Tuning a minibinder against an Ignisphaera exosome protein

The binder covers a stretch of β-strands on an exosome protein from Ignisphaera, along with neighboring loops and a little of a helix. This surface mixes aliphatic and aromatic side chains with charged ones, and the binder is a helical protein of 63 residues. All structures and binding effects here are predictions from evaluating modelled interfaces, not measurements.

Target sequence: MQSPESRKVTLSEVIISTLCHATENCSKVKQAILNLIPPHIAPSTHIAENTVRGFYGNLITVLEARFKGEEAYSVLKHVANLLSELDRRYVVNSLEIRYDPKANKVFIRIDKQGAYLGKPAVSEGDDTVKLVLSFSMLRSAEGVRKLLEEIFFGKGAQG

Starting binder: DKMYKELKKEGLPKLEKLFKSGDDLKMKKVIKKLKKKYGKKRVKKLLKENSAMFNDYLHYVDQ

Here is the predicted structure of the unmutated complex.
């Protein structure tokens, strides 16, 4: 229900990004991103590339895909379906370390090799594909938790 | 500026490591710590001078 007195948190954007290091095959790294995107969306997805030079001179290519509105929901549901139930519970149960209330964003990191293999897993390591979830309409940690629970564990999220 | 040189020496390797790992919330924490030690203006200058890596984190300086 979306009455004027009962606002709900909405997911406005999902950003999937990762880095292609100088020693990596960027085609394989792009596949790690593509595997997180629903098959009906992936063919039309633009993966932006920006090559930067690090402090020590090494080249780093930033790869990024952005999804807004209904596509953001579809992408996040696709990722949720690929994650194990344990990982979905872990993300929701550790939301306090993933949610930035000032930005109204949630940050989730996925093991890059797992994403490339089509078997994504939540990772706190160094070599990851990151998801940035942007929320709108209401700035509420509890609202974000409820929306994530709906997406991760509601109907259609059968893992 | 002696303080700015110290900031670059301490901060830039840490920030690049976090950029590479994609750990945005740890990046936020490190930026806040650097702000307290070296001042908002110096940290903002450092991020702007290295904007190719750090442009997306400039808003943490103002928080």

Each variant is compared with the parent, the best design so far.

Q: Binder Asp23, in a loop, forms a salt bridge with target Arg109. What does Asp23→Ala do?

A: It is predicted to be very harmful, and the binder can no longer be placed reliably. Alanine cannot pair with arginine, so the missing salt bridge is the likely cause.

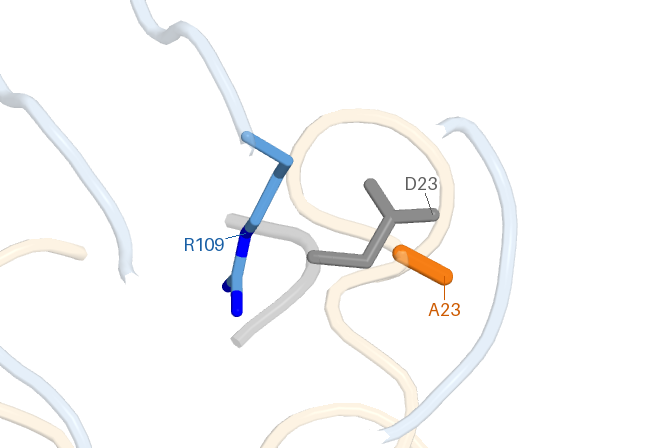
Asp23→Ala beside target Arg109, with the old side chain gray, the new one orange and the target's residues blue. Throughout, dashed lines are the polar contacts of just the one model drawn; the text follows the consensus of the predictions, so the two can differ.

Q: In the binder's first helix, Pro13 grazes target Tyr56, while Glu16 lies against target Gly54 and Phe55 and hydrogen-bonds to the Phe55 backbone. How does Pro13→Lys + Glu16→Phe fare?

A: It ranks far lower, with no dependable binding geometry. Phenylalanine cannot supply glutamate's side-chain hydrogen bond, but this variant cannot separate the two mutations.

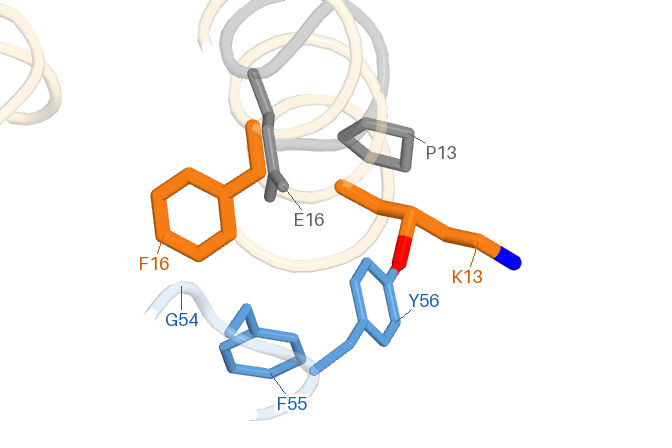
Pro13→Lys + Glu16→Phe with target Gly54, Phe55 and Tyr56.

Q: Binder Gly22 brushes target Arg109 and Lys130, next to the Asp23 salt bridge. What comes of Gly22→Ser + Asp23→Glu?

A: The pair is computed to be unfavorable. Ser22 meets Lys130, and Glu23 keeps the bridge but sits near target Asp126, while binder Phe19 loses contact with target Ile60. Repulsion between the acids may contribute, though neither mutation is tested alone.

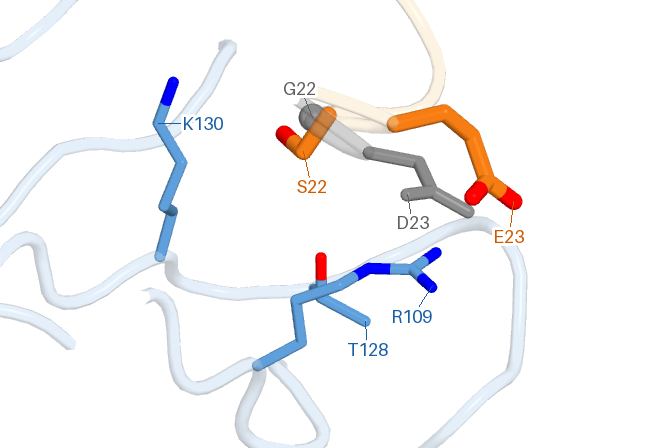
Gly22→Ser + Asp23→Glu with target Arg109, Thr128 and Lys130.

Q: Asp24, in the binder's second helix, rests against target Phe107 and forms a salt bridge with target Lys130. What about Asp24→Trp?

A: It is predicted to diminish binding sharply. Tryptophan still touches Phe107 and hydrogen-bonds to target Asp100, but the Lys130 bridge disappears and binder Phe19 leaves target Ile60. The new bond apparently cannot replace the charge pair.

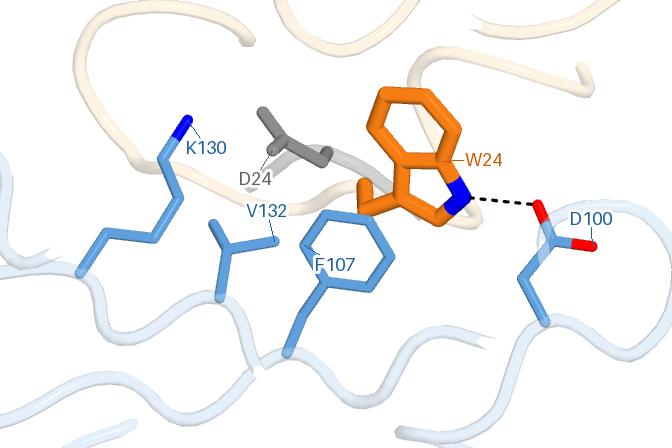
Asp24→Trp with target Asp100, Phe107 and Lys130.

Q: Binder Gly22 has no side chain and only skims target Arg109 and Lys130. How does Gly22→Met compare?

A: It ranks higher and becomes the parent. Methionine reaches target strand residues Ser17, Thr18, Leu19 and Lys130. Its flexible, nonpolar side chain probably fills space that glycine leaves empty.

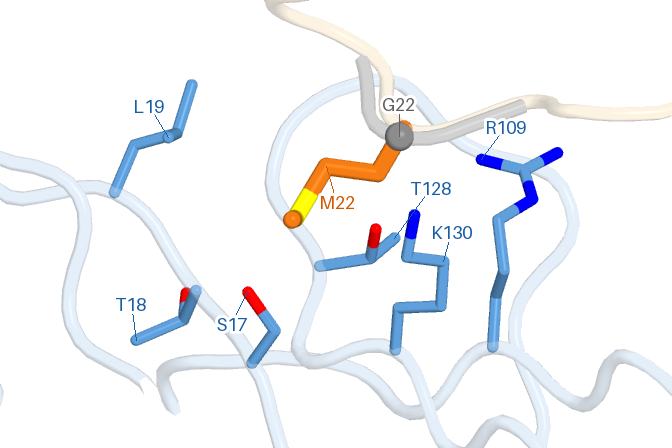
Gly22→Met with target Ser17, Thr18, Leu19 and Lys130.

Q: Lys20, in the binder's first helix, lies against target Leu19 and Ile60, and binder Asp24 engages target Phe107 and Lys130. What follows from Lys20→Tyr + Asp24→Leu?

A: The variant is computed to be strongly unfavorable and yields no trustworthy model of the complex. Removing the acid at position 24 is a plausible cause, although the tyrosine could also matter.

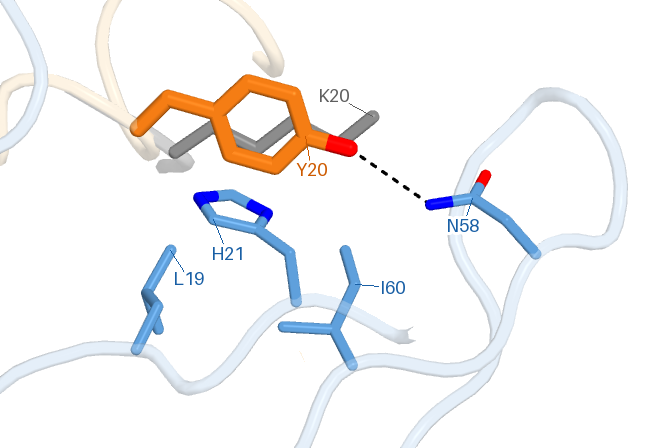
Lys20→Tyr with target Leu19, His21, Asn58 and Ile60.

Q: What happens with Asp24→Tyr, which replaces the binder's partner for target Phe107 and Lys130 with a polar aromatic residue?

A: It ranks far below the parent. Like tryptophan, tyrosine touches Phe107 and hydrogen-bonds to target Asp100 while giving up the salt bridge, which again looks like a poor trade. Binder Ala52 also loses contact with target Val52.

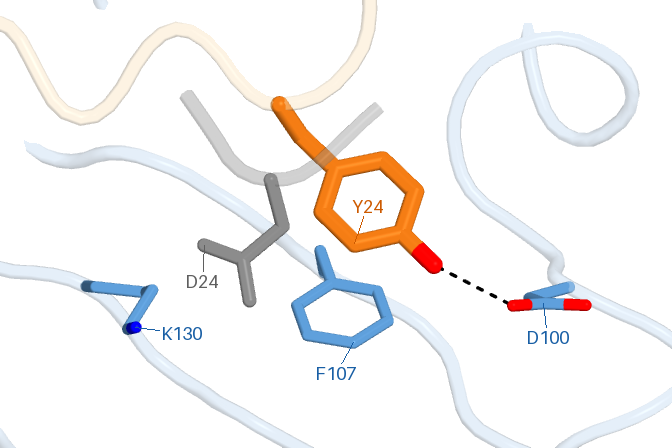
Asp24→Tyr with target Asp100, Phe107 and Lys130.

Q: Ser21 ends the binder's first helix and hydrogen-bonds through its backbone to target Arg109 and Thr128. What does Ser21→Thr do?

A: It is predicted to be harmless but no better, so the parent stays. The bonds persist, as expected when they come from the backbone. Thr21 adds contact with target Asp126, and binder Leu25 with target Asp100, to no evident benefit.

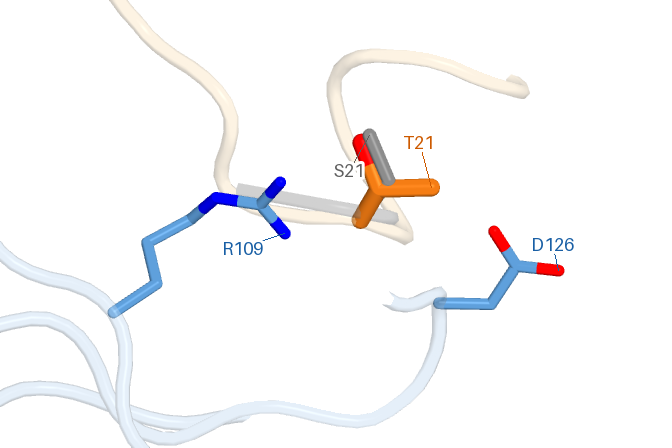
Ser21→Thr with target Arg109 and Asp126.

Q: Tyr60, in the binder's fourth helix, makes glancing contact with target Asp100 and Phe107. How does Tyr60→Asp fare?

A: It ranks about level and is not kept. Asp60 has no consistent partner, binder Phe19 loses target Val62, and binder Asp56 no longer sits near the like charge of target Glu64. The tyrosine seems to contribute little.

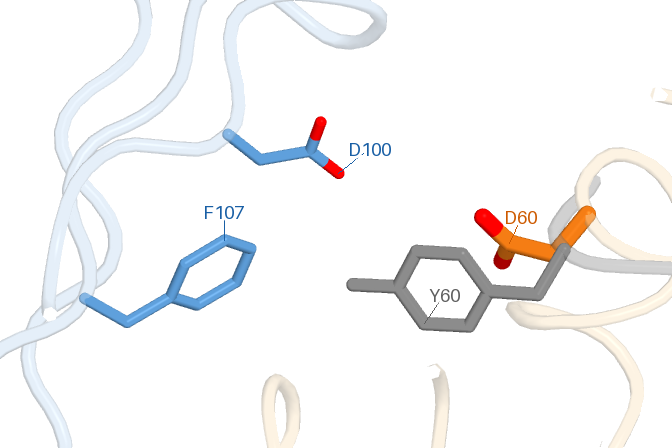
Tyr60→Asp with target Asp100 and Phe107.

Q: The binder's terminal Gln63 leans on Lys102 in a target loop. What is the effect of Gln63→Phe?

A: It is computed to be neutral, and the parent stands. Phenylalanine meets the same lysine, suggesting a tolerant position. Elsewhere, binder Ser21 and Met53 gain contact with target Asp126 and Gly54, respectively, and binder Asp56 parts from target Glu64, without a net gain.

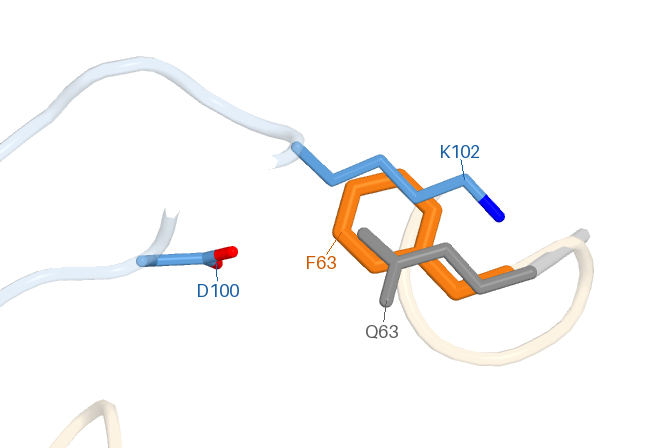
Gln63→Phe with target Asp100 and Lys102.

Q: In the current parent, binder Pro13 sits against target Phe55. What about Pro13→Glu?

A: The ranking is essentially unchanged, and proline stays. Glutamate exchanges the Phe55 contact for a hydrogen bond to target Tyr56, perhaps an even trade.

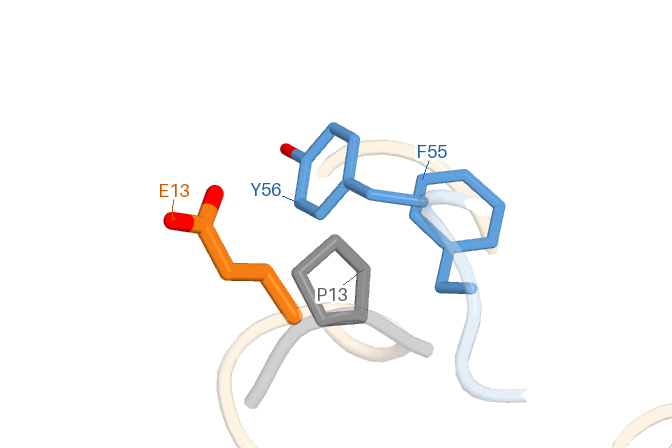
Pro13→Glu with target Phe55 and Tyr56.

Q: Binder Met22 lies across target Ser17, Thr18, Leu19 and Lys130. How does Met22→Lys, with a side chain of similar length, compare?

A: It is predicted to be very harmful. Of those partners, lysine retains only Lys130, bringing positive charges together, and binder Phe19 loses target Ile60. The site appears to need nonpolar character as well as reach.

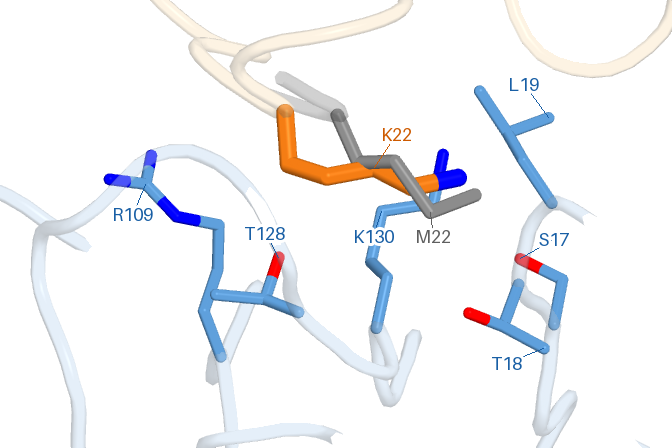
Met22→Lys with target Ser17, Thr18, Leu19 and Lys130.

Q: What does Asp24→Leu do alone, at the binder position facing target Phe107 and Lys130?

A: It is predicted to diminish binding greatly, and no convincing bound arrangement emerges. This mutation could therefore account for the earlier result with Lys20→Tyr. Every replacement tried at position 24 removes the negative charge, pointing to the Lys130 bridge as the common loss.

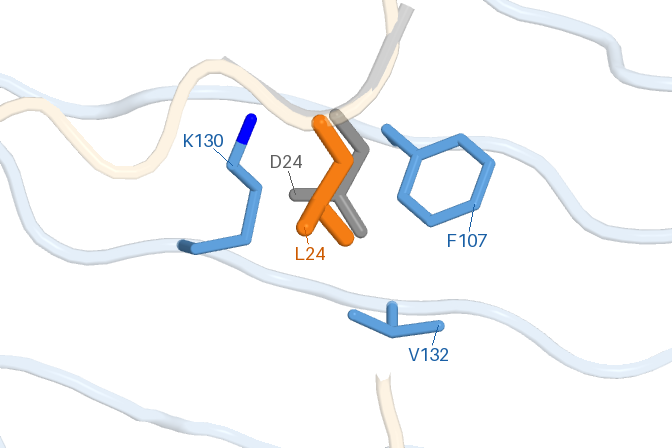
Asp24→Leu with target Phe107, Lys130 and Val132.

Q: Binder Ser21 makes backbone bonds to target Arg109 and Thr128, and Leu25, in the second helix, contacts target Arg98 and Phe107. What comes of Ser21→Thr + Leu25→Met?

A: The pair is predicted to boost binding, and both mutations enter the parent. Thr21 keeps the bonds and touches target Asp126, while Met25 keeps leucine's partners and adds target Ile97, Tyr99 and Asp100. Binder Lys28 also settles against Asp100, and binder Met53 leaves target Val52. Since Ser21→Thr alone is neutral, methionine's longer reach probably drives the gain, though the two may cooperate.

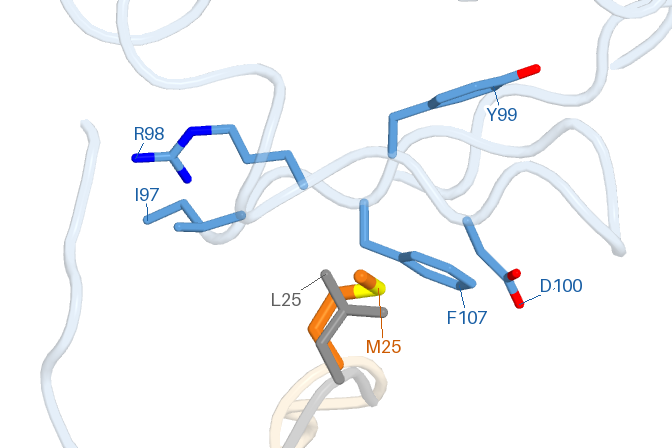
Leu25→Met with target Ile97, Arg98, Tyr99, Asp100 and Phe107.

Q: Met3, early in the binder's first helix, has no lasting contact with the target. What does Met3→Glu change?

A: It is predicted to be harmless, offers no gain and is not retained. Glutamate finds no steady partner either, probably because the position lies away from the interface.

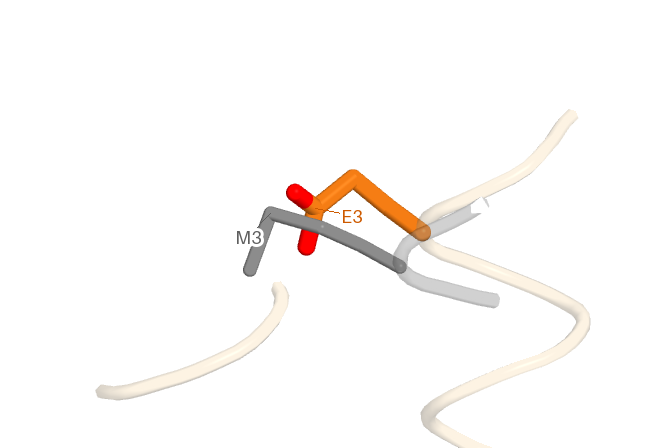
Met3→Glu, with no target residue near enough to draw.

Q: Binder Glu16 rests on target Gly54 and Phe55 and hydrogen-bonds to the latter's backbone. How does Glu16→Met fare?

A: It ranks far lower, and the binder's placement becomes uncertain. Methionine is similar in size but lacks the carboxylate, so the hydrogen bond is the likely loss. That would also fit the earlier variant containing Glu16→Phe.

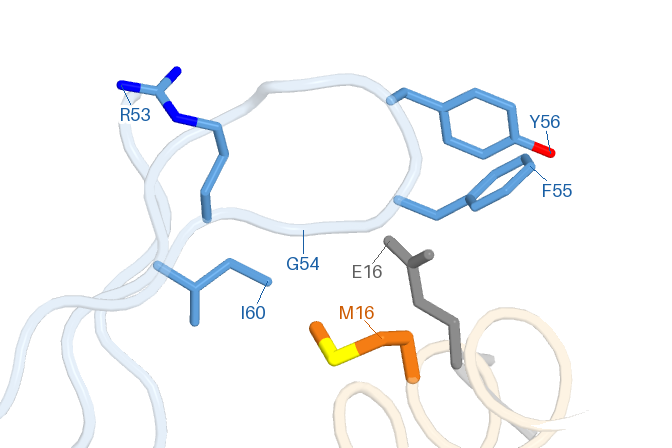
Glu16→Met with target Arg53, Gly54, Phe55 and Tyr56.

The best design overall carries Ser21→Thr + Gly22→Met + Leu25→Met. It ranks far higher than the start, and its interface is predicted with confidence.

Final binder: DKMYKELKKEGLPKLEKLFKTMDDMKMKKVIKKLKKKYGKKRVKKLLKENSAMFNDYLHYVDQ

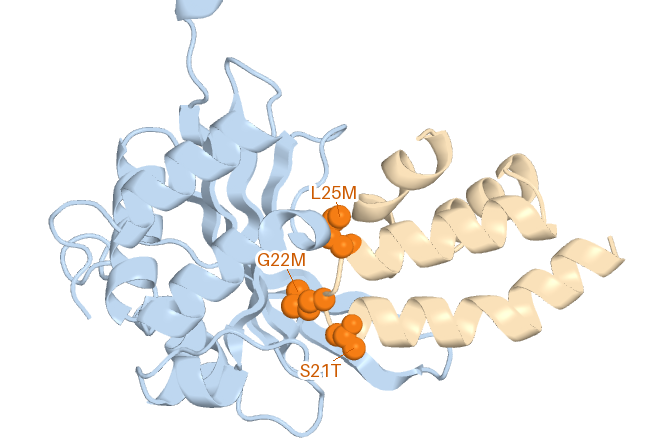
The final complex, with the target pale blue, the binder pale orange and the side chains that differ from the start as orange spheres.

The predictions favor a binder that keeps its acidic anchors: Asp23 for target Arg109, Asp24 for target Lys130, and Glu16 for the backbone of target Phe55. Beside these, they favor flexible, nonpolar side chains, with Met22 reaching target Ser17 to Leu19 and Met25 reaching target Ile97 to Asp100 and Phe107. Position 21 bonds through its backbone and accepts serine or threonine. Binder Phe19 covers target Leu19, Val52 and Ile60, and binder Lys28 pairs with target Asp100, though no variant tests either.

Binder positions 3, 60 and 63 tolerate the mutations tried, and position 13 accepts glutamate. The models argue against trading an acidic anchor for a nonpolar or aromatic residue, even one that makes a new hydrogen bond, and against putting a positive charge at position 22 beside target Lys130.